# Designing a minibinder for a CPCC domain protein

The target is a cysteine-rich CPCC domain-containing protein from Bacillaceae.

Target sequence: MLKDVCDCEFTNSFKLEADFVADPIWCNICGWNLDIDDFPLTDNLKDELYQWTKQYKKIPINEHNEIGQNLTGKVQEELGTEYRIILIPDK

Starting binder sequence: LSKEQREEIMAPLIIKYVMLQMQYDRLKNSGNMRKGKRKQMRIIERRMRRIVDIMQELIAEAIADANQ

Computed backbone of the complex, before any changes:
């Protein structure tokens, strides 16, 4: 179980949501923005997540959401089945 | 970025900066400075710095476009 990523005790539920300036990972329990570098993700995936954040509001919404859904799957895969990772799409 | 896209982004960034400053102040003024609170304050500070960086880039682009 990931420790020290959030003040919530024993959370295993996270959401990916783009923002102009936040790392794109948030606690699904308390809603706080988290630090992507606290997560055991590959450097390549972290780079893709940062690029996805930089694309926010700069490419069509549907295209950005499709990339986001793909990245959500990659994060889910790297963290394993103990964790629940969902996309919060841009509307 | 187009001129329209820059304008669309600028106002929400200003609002977000103010909201983040208020969140930071509320955390700072709470009575307990434990590691979790300090981490959240550092995350807020980083987001505010990134806002300033983006606004500076948008202003530089706007200046460059005006000089064409």
């Amino acid at each position: 179980m990931l420790k020290d990523v959030c003040d919530c005790e024993f959370t295993n539920s996270f959401k990916l949501e783009a923002d102009f300036v936040a790392d794109p990972i948030w606690c699904n329990i308390c809603g706080w923005n988290l630090d992507i570098d606290d997560f055991p993700l590959t450097d390549n995936l972290k780079d893709e997540l940062y690029q996805w954040t930089k694309q926010y509001k700069k490419i069509p919404i549907n295209e950005h959401n499709e990339i986001g859904q793909n990245l959500t799957g990659k994060v889910q895969e790297e963290l394993g089945t103990e964790y629940r990772i969902i996309l919060i799409p841009d509307k | 970025l187009s001129k329209e896209q820059r304008e669309e982004i600028m106002a929400p960034l200003i609002i977000k900066y103010v909201m983040l400053q208020m969140q930071y102040d509320r955390l700072k003024n709470s009575g307990n400075m434990r590691k979790g609170k300090r981490k959240q304050m550092r995350i807020i500070e980083r987001r505010m710095r990134r806002i300033v960086d983006i606004m500076q880039e948008l202003i530089a682009e706007a200046i460059a476009d005006a000089n064409q």

Every structure and effect on binding here is a computed prediction, not a measurement.

## Around target F20 and K58

Problem: Binder I54, on helix 2, rests against target F20. What does I54F do to the starting design?

Solution: The modelled interface improves, and this variant becomes the incumbent, the design on which the next changes are made. F54 reaches target F20 and V21, and binder Q5 gains a hydrogen bond to the backbone of target K57, though binder K16 loses its salt bridge. A side chain without isoleucine's branch near the backbone may settle better on this nonpolar patch.

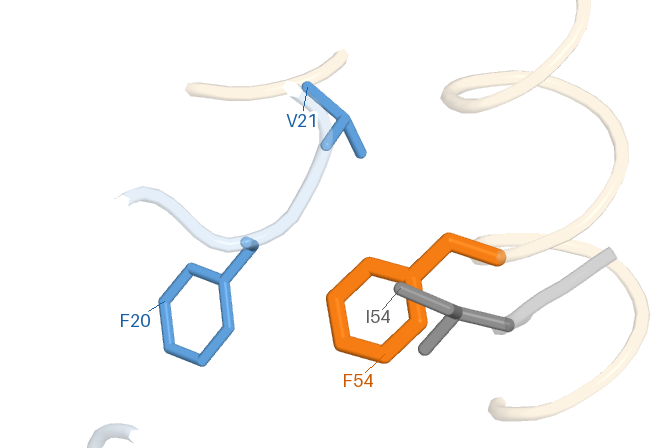
I54F beside target F20 and V21, with the old side chain gray, the new one orange and target residues blue. Only one of the repeated predictions is pictured each time, with dashes for its possible hydrogen bonds; only those that persist from model to model count as bonds in the text.

Problem: At the binder's N terminus, L1 lies against target K58. How does L1E compare?

Solution: The change is computed to be unfavorable, so L1 stays. E1 only grazes target K58, and binder Q5 loses its hydrogen bond. Leucine probably offers the lysine's hydrocarbon stem a contact that an opposite charge does not replace.

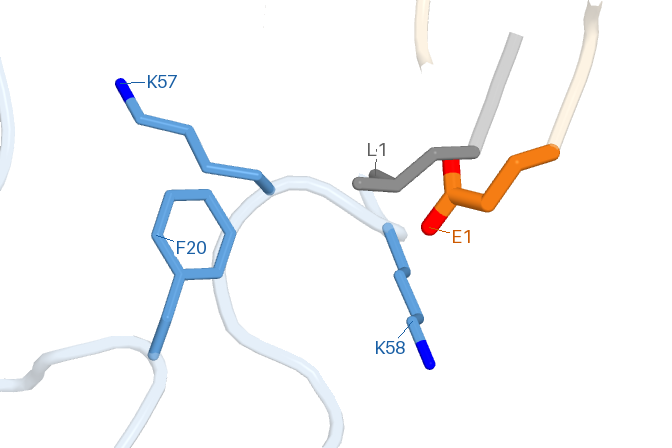
L1E with target F20, K57 and K58.

## Around target N33

Problem: Binder R34, in a loop, forms a salt bridge with target D7, while I43 on helix 2 contacts target N33 and L34. What follows from R34K/I43T?

Solution: The modelled interface deteriorates, and neither change is kept. K34 has no lasting partner, T43 merely brushes target N33, and binder K35 and R50 each lose a polar contact. Threonine may be too small and polar here, but this round cannot separate the two changes.

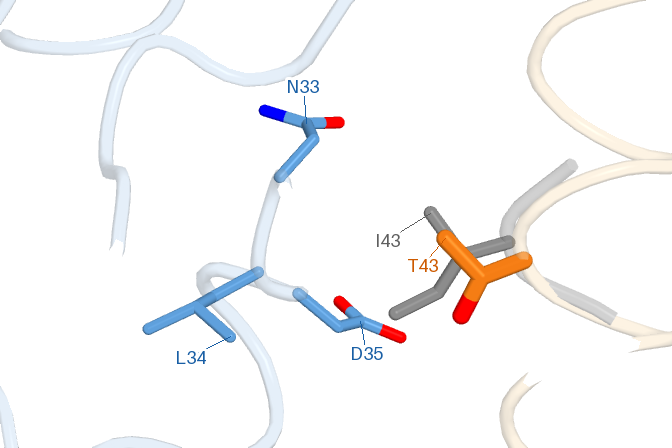
I43T with target N33, L34 and D35.

Problem: On binder helix 2, R47 leans on target A22 and N33. What is the effect of R47N?

Solution: It is predicted to be advantageous and joins the incumbent. N47 still meets target A22 and now hydrogen bonds to target N33, while binder K16 regains its salt bridge with target D19. A shorter polar side chain plausibly fits this spot better than arginine.

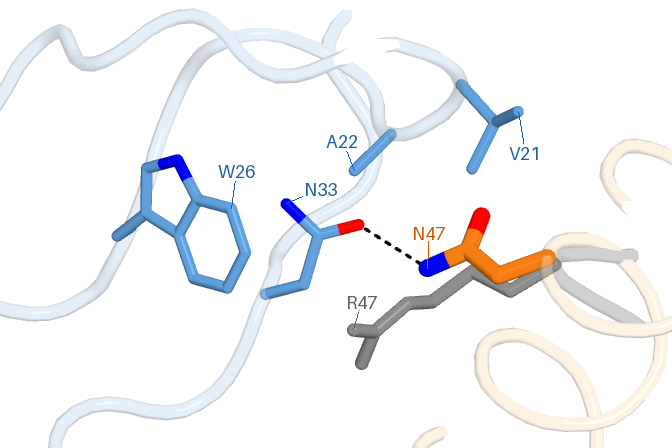
R47N with target V21, A22, W26 and N33.

## The target loop from F20 to D23

Problem: Binder I9, on helix 1, touches target F20, and binder R34 pairs with target D7. How does I9E/R34K fare?

Solution: The pair is predicted to be tolerated, with no real gain, so the incumbent stands. E9 still touches target F20, which binder L1 now reaches too, and K34 again loses the salt bridge. That bridge seems dispensable, which hints that I43T was the costlier part of R34K/I43T.

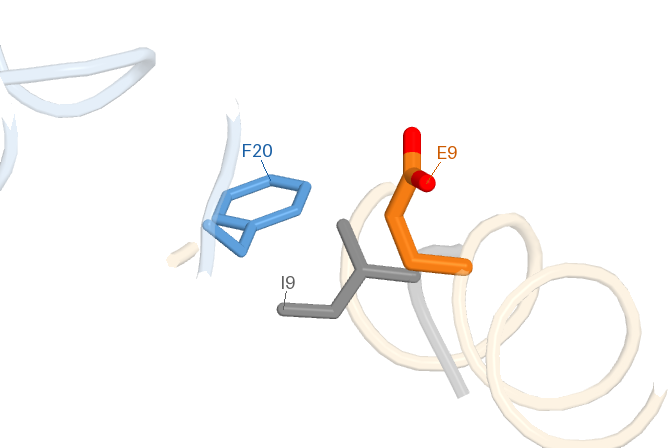
I9E next to target F20.

Problem: In the incumbent, L13 on helix 1 also sits against target F20. What does L13Y bring?

Solution: The modelled interface holds about level, and L13 is retained. Y13 spans target F20 and V21. Binder P12 gains contact with target F20 as binder I9 and F54 lose it, so the ring may simply redistribute the packing.

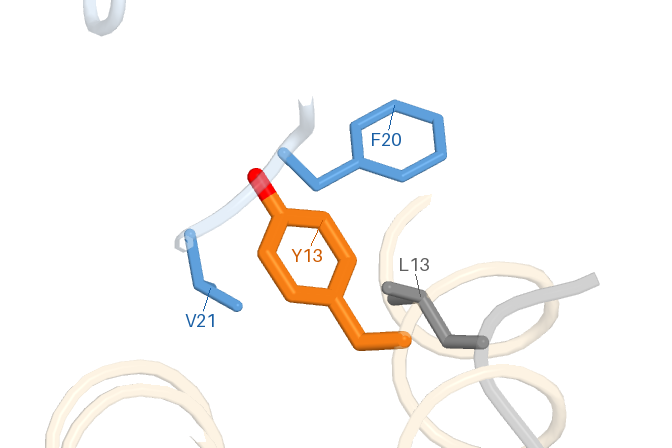
L13Y with target F20 and V21.

Problem: Binder Q5, on helix 1, hydrogen bonds to the backbone of target K57. Binder R50, on helix 2, lies along target V21, bonds to its backbone and forms a salt bridge with target D23. What happens with Q5H/R50P?

Solution: The combination is predicted to be damaging and is dropped. H5 preserves its hydrogen bond, but P50 keeps only the nonpolar contact with target V21. Proline is the likelier cause, since it removes arginine's polar links and tends to disturb helices, although it is not tested alone.

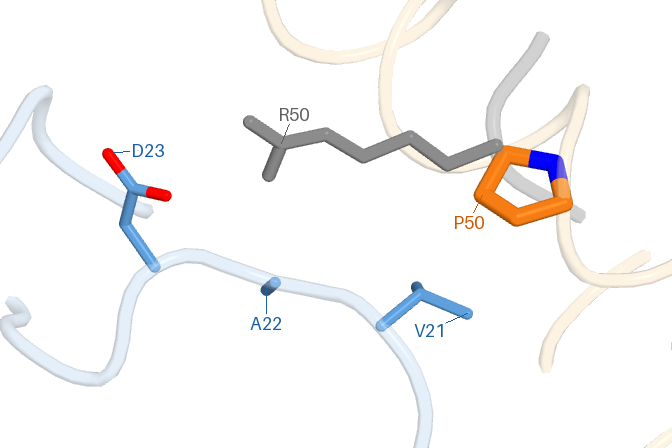
R50P with target V21, A22 and D23.

Problem: Binder N47 touches target A22 and hydrogen bonds to target N33, and binder F54 meets target F20. Where does N47S/F54L leave the design?

Solution: The pair is computed to be roughly neutral and is not adopted. Both smaller side chains make only glancing contact, while binder P12 picks up target F20. The contacts do not explain why these losses cost so little.

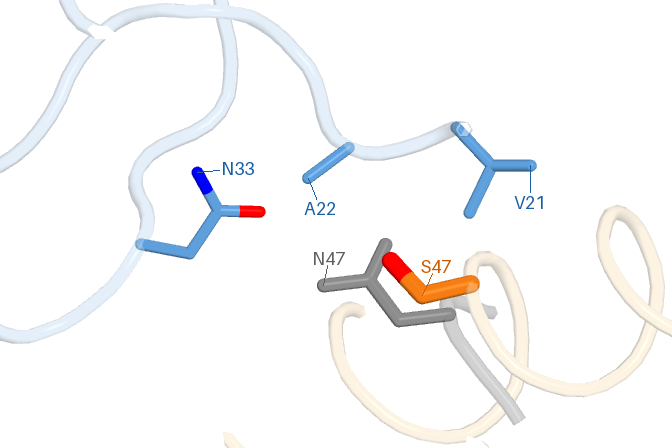
N47S with target V21, A22 and N33.

## The target's aspartates and W32

Problem: K39, on binder helix 2, forms a salt bridge with target D38 and a hydrogen bond to the backbone of target D4. What comes of K39Q?

Solution: The change is predicted to be tolerated, and the incumbent keeps K39. Q39 hydrogen bonds to target D38, and binder I43 and F54 extend their contacts. A neutral hydrogen bond donor appears to be enough here.

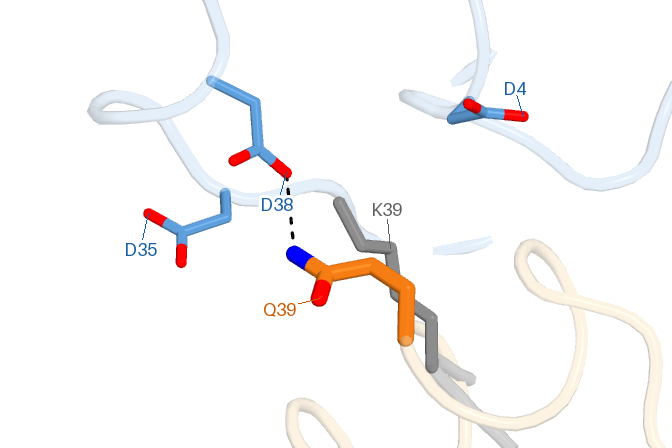
K39Q with target D4, D35 and D38.

Problem: Further along helix 2, binder R46 makes salt bridges with target D23 and D35. How does the design respond to R46Y?

Solution: The modelled interface deteriorates, so R46 remains. Y46 finds no consistent partner, and binder Q5 loses its bond to target K57. The two carboxylates probably need a positive group between them, which tyrosine cannot supply.

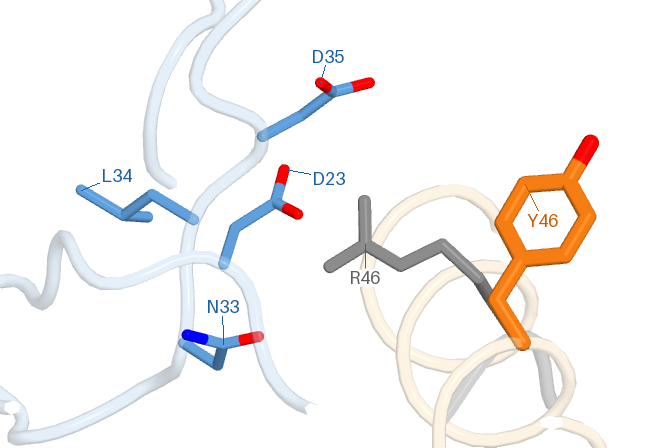
R46Y with target D23, N33, L34 and D35.

Problem: Binder Q23, on helix 1, lies against target W32. What does Q23F do?

Solution: Predicted binding is about the same, and the change is left out. Binder F23 also contacts target W32, while binder K39 exchanges its hydrogen bond to target D4 for simple contact. A ring apparently offers this tryptophan little more than glutamine does.

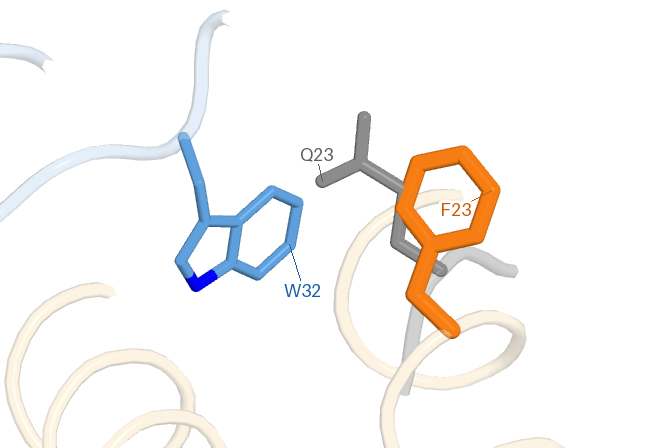
Q23F beside target W32.

Problem: Binder K39 still links target D38 and the backbone of target D4. How does K39R compare?

Solution: This is computed to be about neutral, leaving lysine in place. R39 keeps the backbone bond and rests on target D4 and V5, but gives up the salt bridge. Together with K39Q, this suggests that long polar side chains have several comparable ways to engage here.

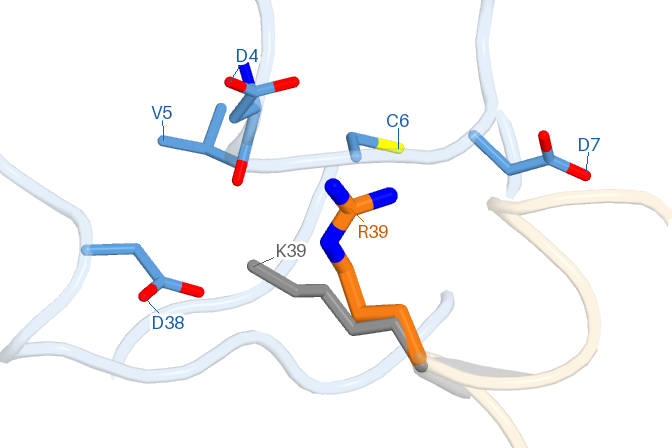
K39R with target D4, V5, C6, D7 and D38.

## The flanks at target K58 and D7

Problem: The ring of binder F54 contacts target F20. What is the result of F54Y?

Solution: The change is computed to be favorable, and Y54 enters the incumbent. It lies against target V21 and K58, while binder P12 takes up contact with target F20 and binder Q5 loses its hydrogen bond. A ring with a polar tip may suit this border between nonpolar and charged surface.

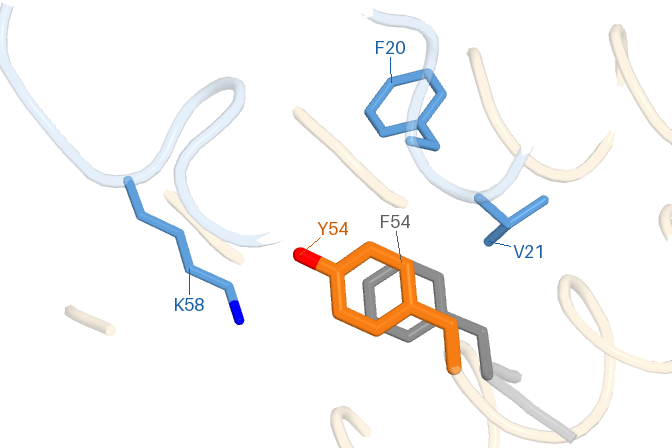
F54Y with target F20, V21 and K58.

Problem: In the incumbent, K35 at the start of helix 2 has no persistent contact with the target. What happens with K35R?

Solution: The modelled interface is essentially unchanged, and K35 stays. R35 just skims target D7, probably too loosely to matter.

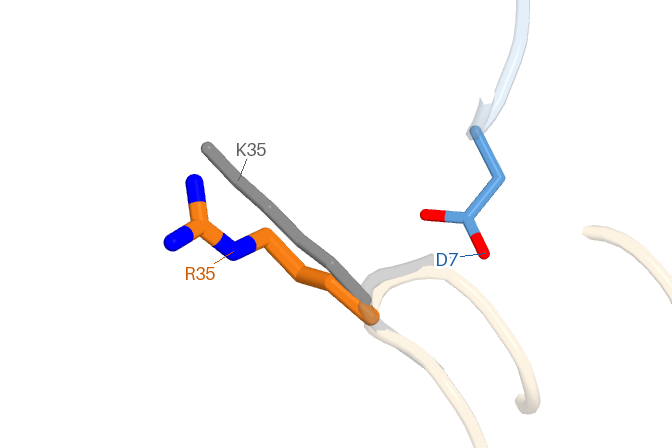
K35R near target D7.

## Target D19 to V21

Problem: Binder K16, on helix 1, forms a salt bridge with target D19, and binder I51, on helix 2, presses on target V21. How does K16L/I51A fare?

Solution: Together they are predicted to be advantageous, and both are carried forward. L16 joins the cluster around target F20. A51 hardly reaches target V21, which binder N47 now contacts, and binder Y54 leaves target V21 and K58. Better burial of the target's phenylalanine may outweigh the salt bridge, or alanine may let the helix settle closer; neither change can be credited alone.

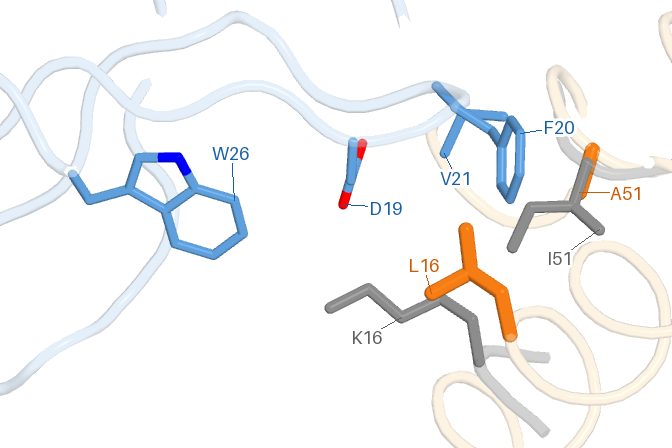
K16L/I51A with target D19, F20, V21 and W26.

## Binder helix 2 across target V21 and N33

Problem: Binder I43 sits against target N33 and L34. What does its isomer do in I43L?

Solution: Leucine is predicted to be tolerated, without displacing I43 from the incumbent. Its contacts shift to target L34 and D35. An aliphatic side chain of this size seems to serve with either branching pattern.

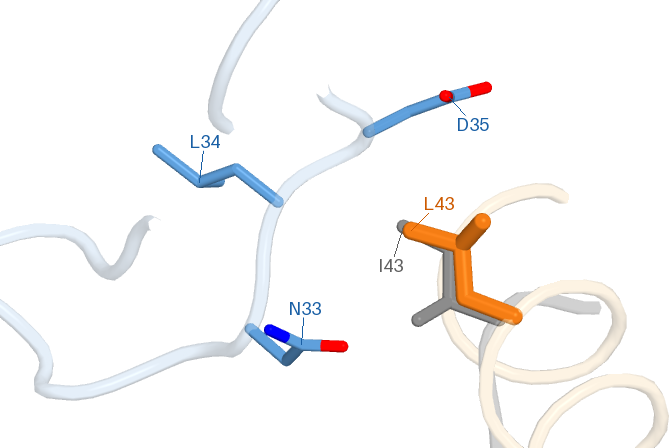
I43L with target N33, L34 and D35.

Problem: Starting again from binder I43 against target N33 and L34, what is the effect of I43H?

Solution: The modelled interface deteriorates sharply, and I43 is kept. H43 touches target D23, L34 and D35, and hydrogen bonds to target N33 and the L34 backbone. Meanwhile, binder N47 loses contact with target V21, and binder R50 loses its bond to that residue's backbone. The contacts alone do not explain so large a drop, though burying a polar ring may be costly and may unsettle its neighbors.

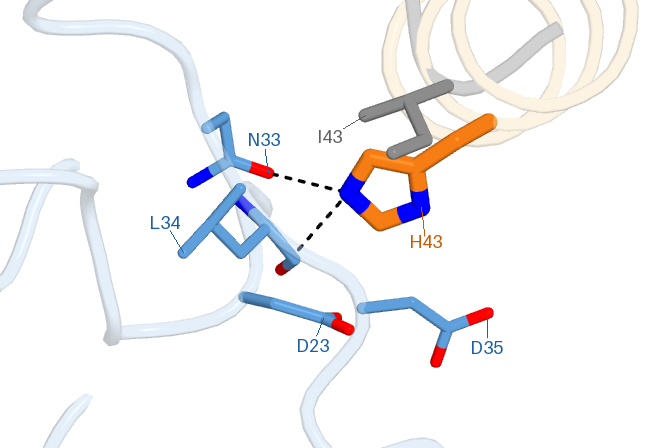
I43H with target D23, N33, L34 and D35.

Problem: Binder N47 contacts target V21 and A22 and hydrogen bonds to target N33, while binder A51 scarcely meets target V21. What follows from N47S/A51V?

Solution: The pair is computed to be unfavorable, so the incumbent stands. V51 makes fuller contact with target V21, but S47 loses the hydrogen bond and only brushes its neighbors. Serine was tolerated alongside F54L, so the cost may come from renewed bulk at binder position 51, or from asparagine mattering more in this setting.

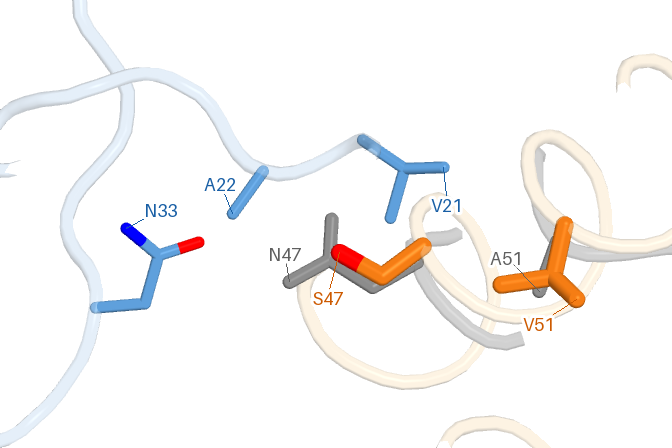
N47S/A51V with target V21, A22 and N33.

## The whole interface

The best design overall carries K16L/R47N/I51A/I54Y. Its interface is confidently modelled and is predicted to be far better than the starting one.

Final binder sequence: LSKEQREEIMAPLIILYVMLQMQYDRLKNSGNMRKGKRKQMRIIERNMRRAVDYMQELIAEAIADANQ

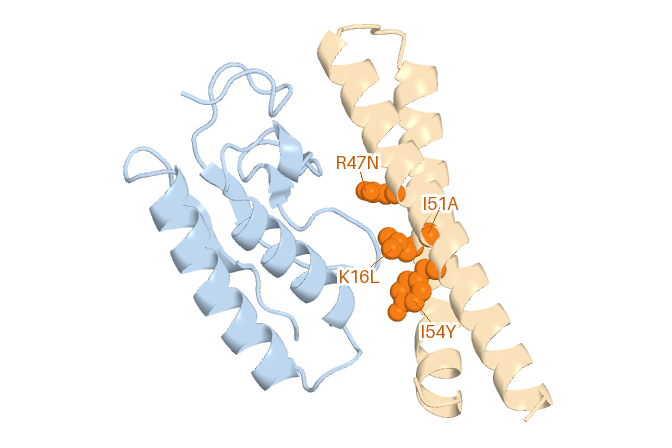
The final complex, with the target pale blue, the binder pale orange and the side chains that differ from the start shown as orange spheres.

The predictions favor a binder that surrounds target F20 with nonpolar surface, here from binder I9, P12, L13, L16 and Y54. Tyrosine is the preferred residue tried at binder position 54, and L16 is favored in combination with a small A51. At the edges, binder L1 covers target K58, and binder L27 and Q40 meet target W32.

Along binder helix 2, the predictions favor isoleucine or leucine at 43 against target L34, arginine at 46 between target D23 and D35, and asparagine at 47 bonding to target N33. Arginine at 50, which links target V21 and D23, also looks worth keeping. Binder position 39 accepts lysine, arginine or glutamine, and the changes tried at binder positions 13, 23 and 35 make little difference.

In the binder, the predictions argue most strongly against histidine at 43, and also against glutamate at 1 and tyrosine at 46. Proline at 50, threonine at 43 and the N47S/A51V combination are suspect on the evidence of paired changes. Extra contacts alone do not ensure better predicted binding: the side chain's size and polarity appear to matter more.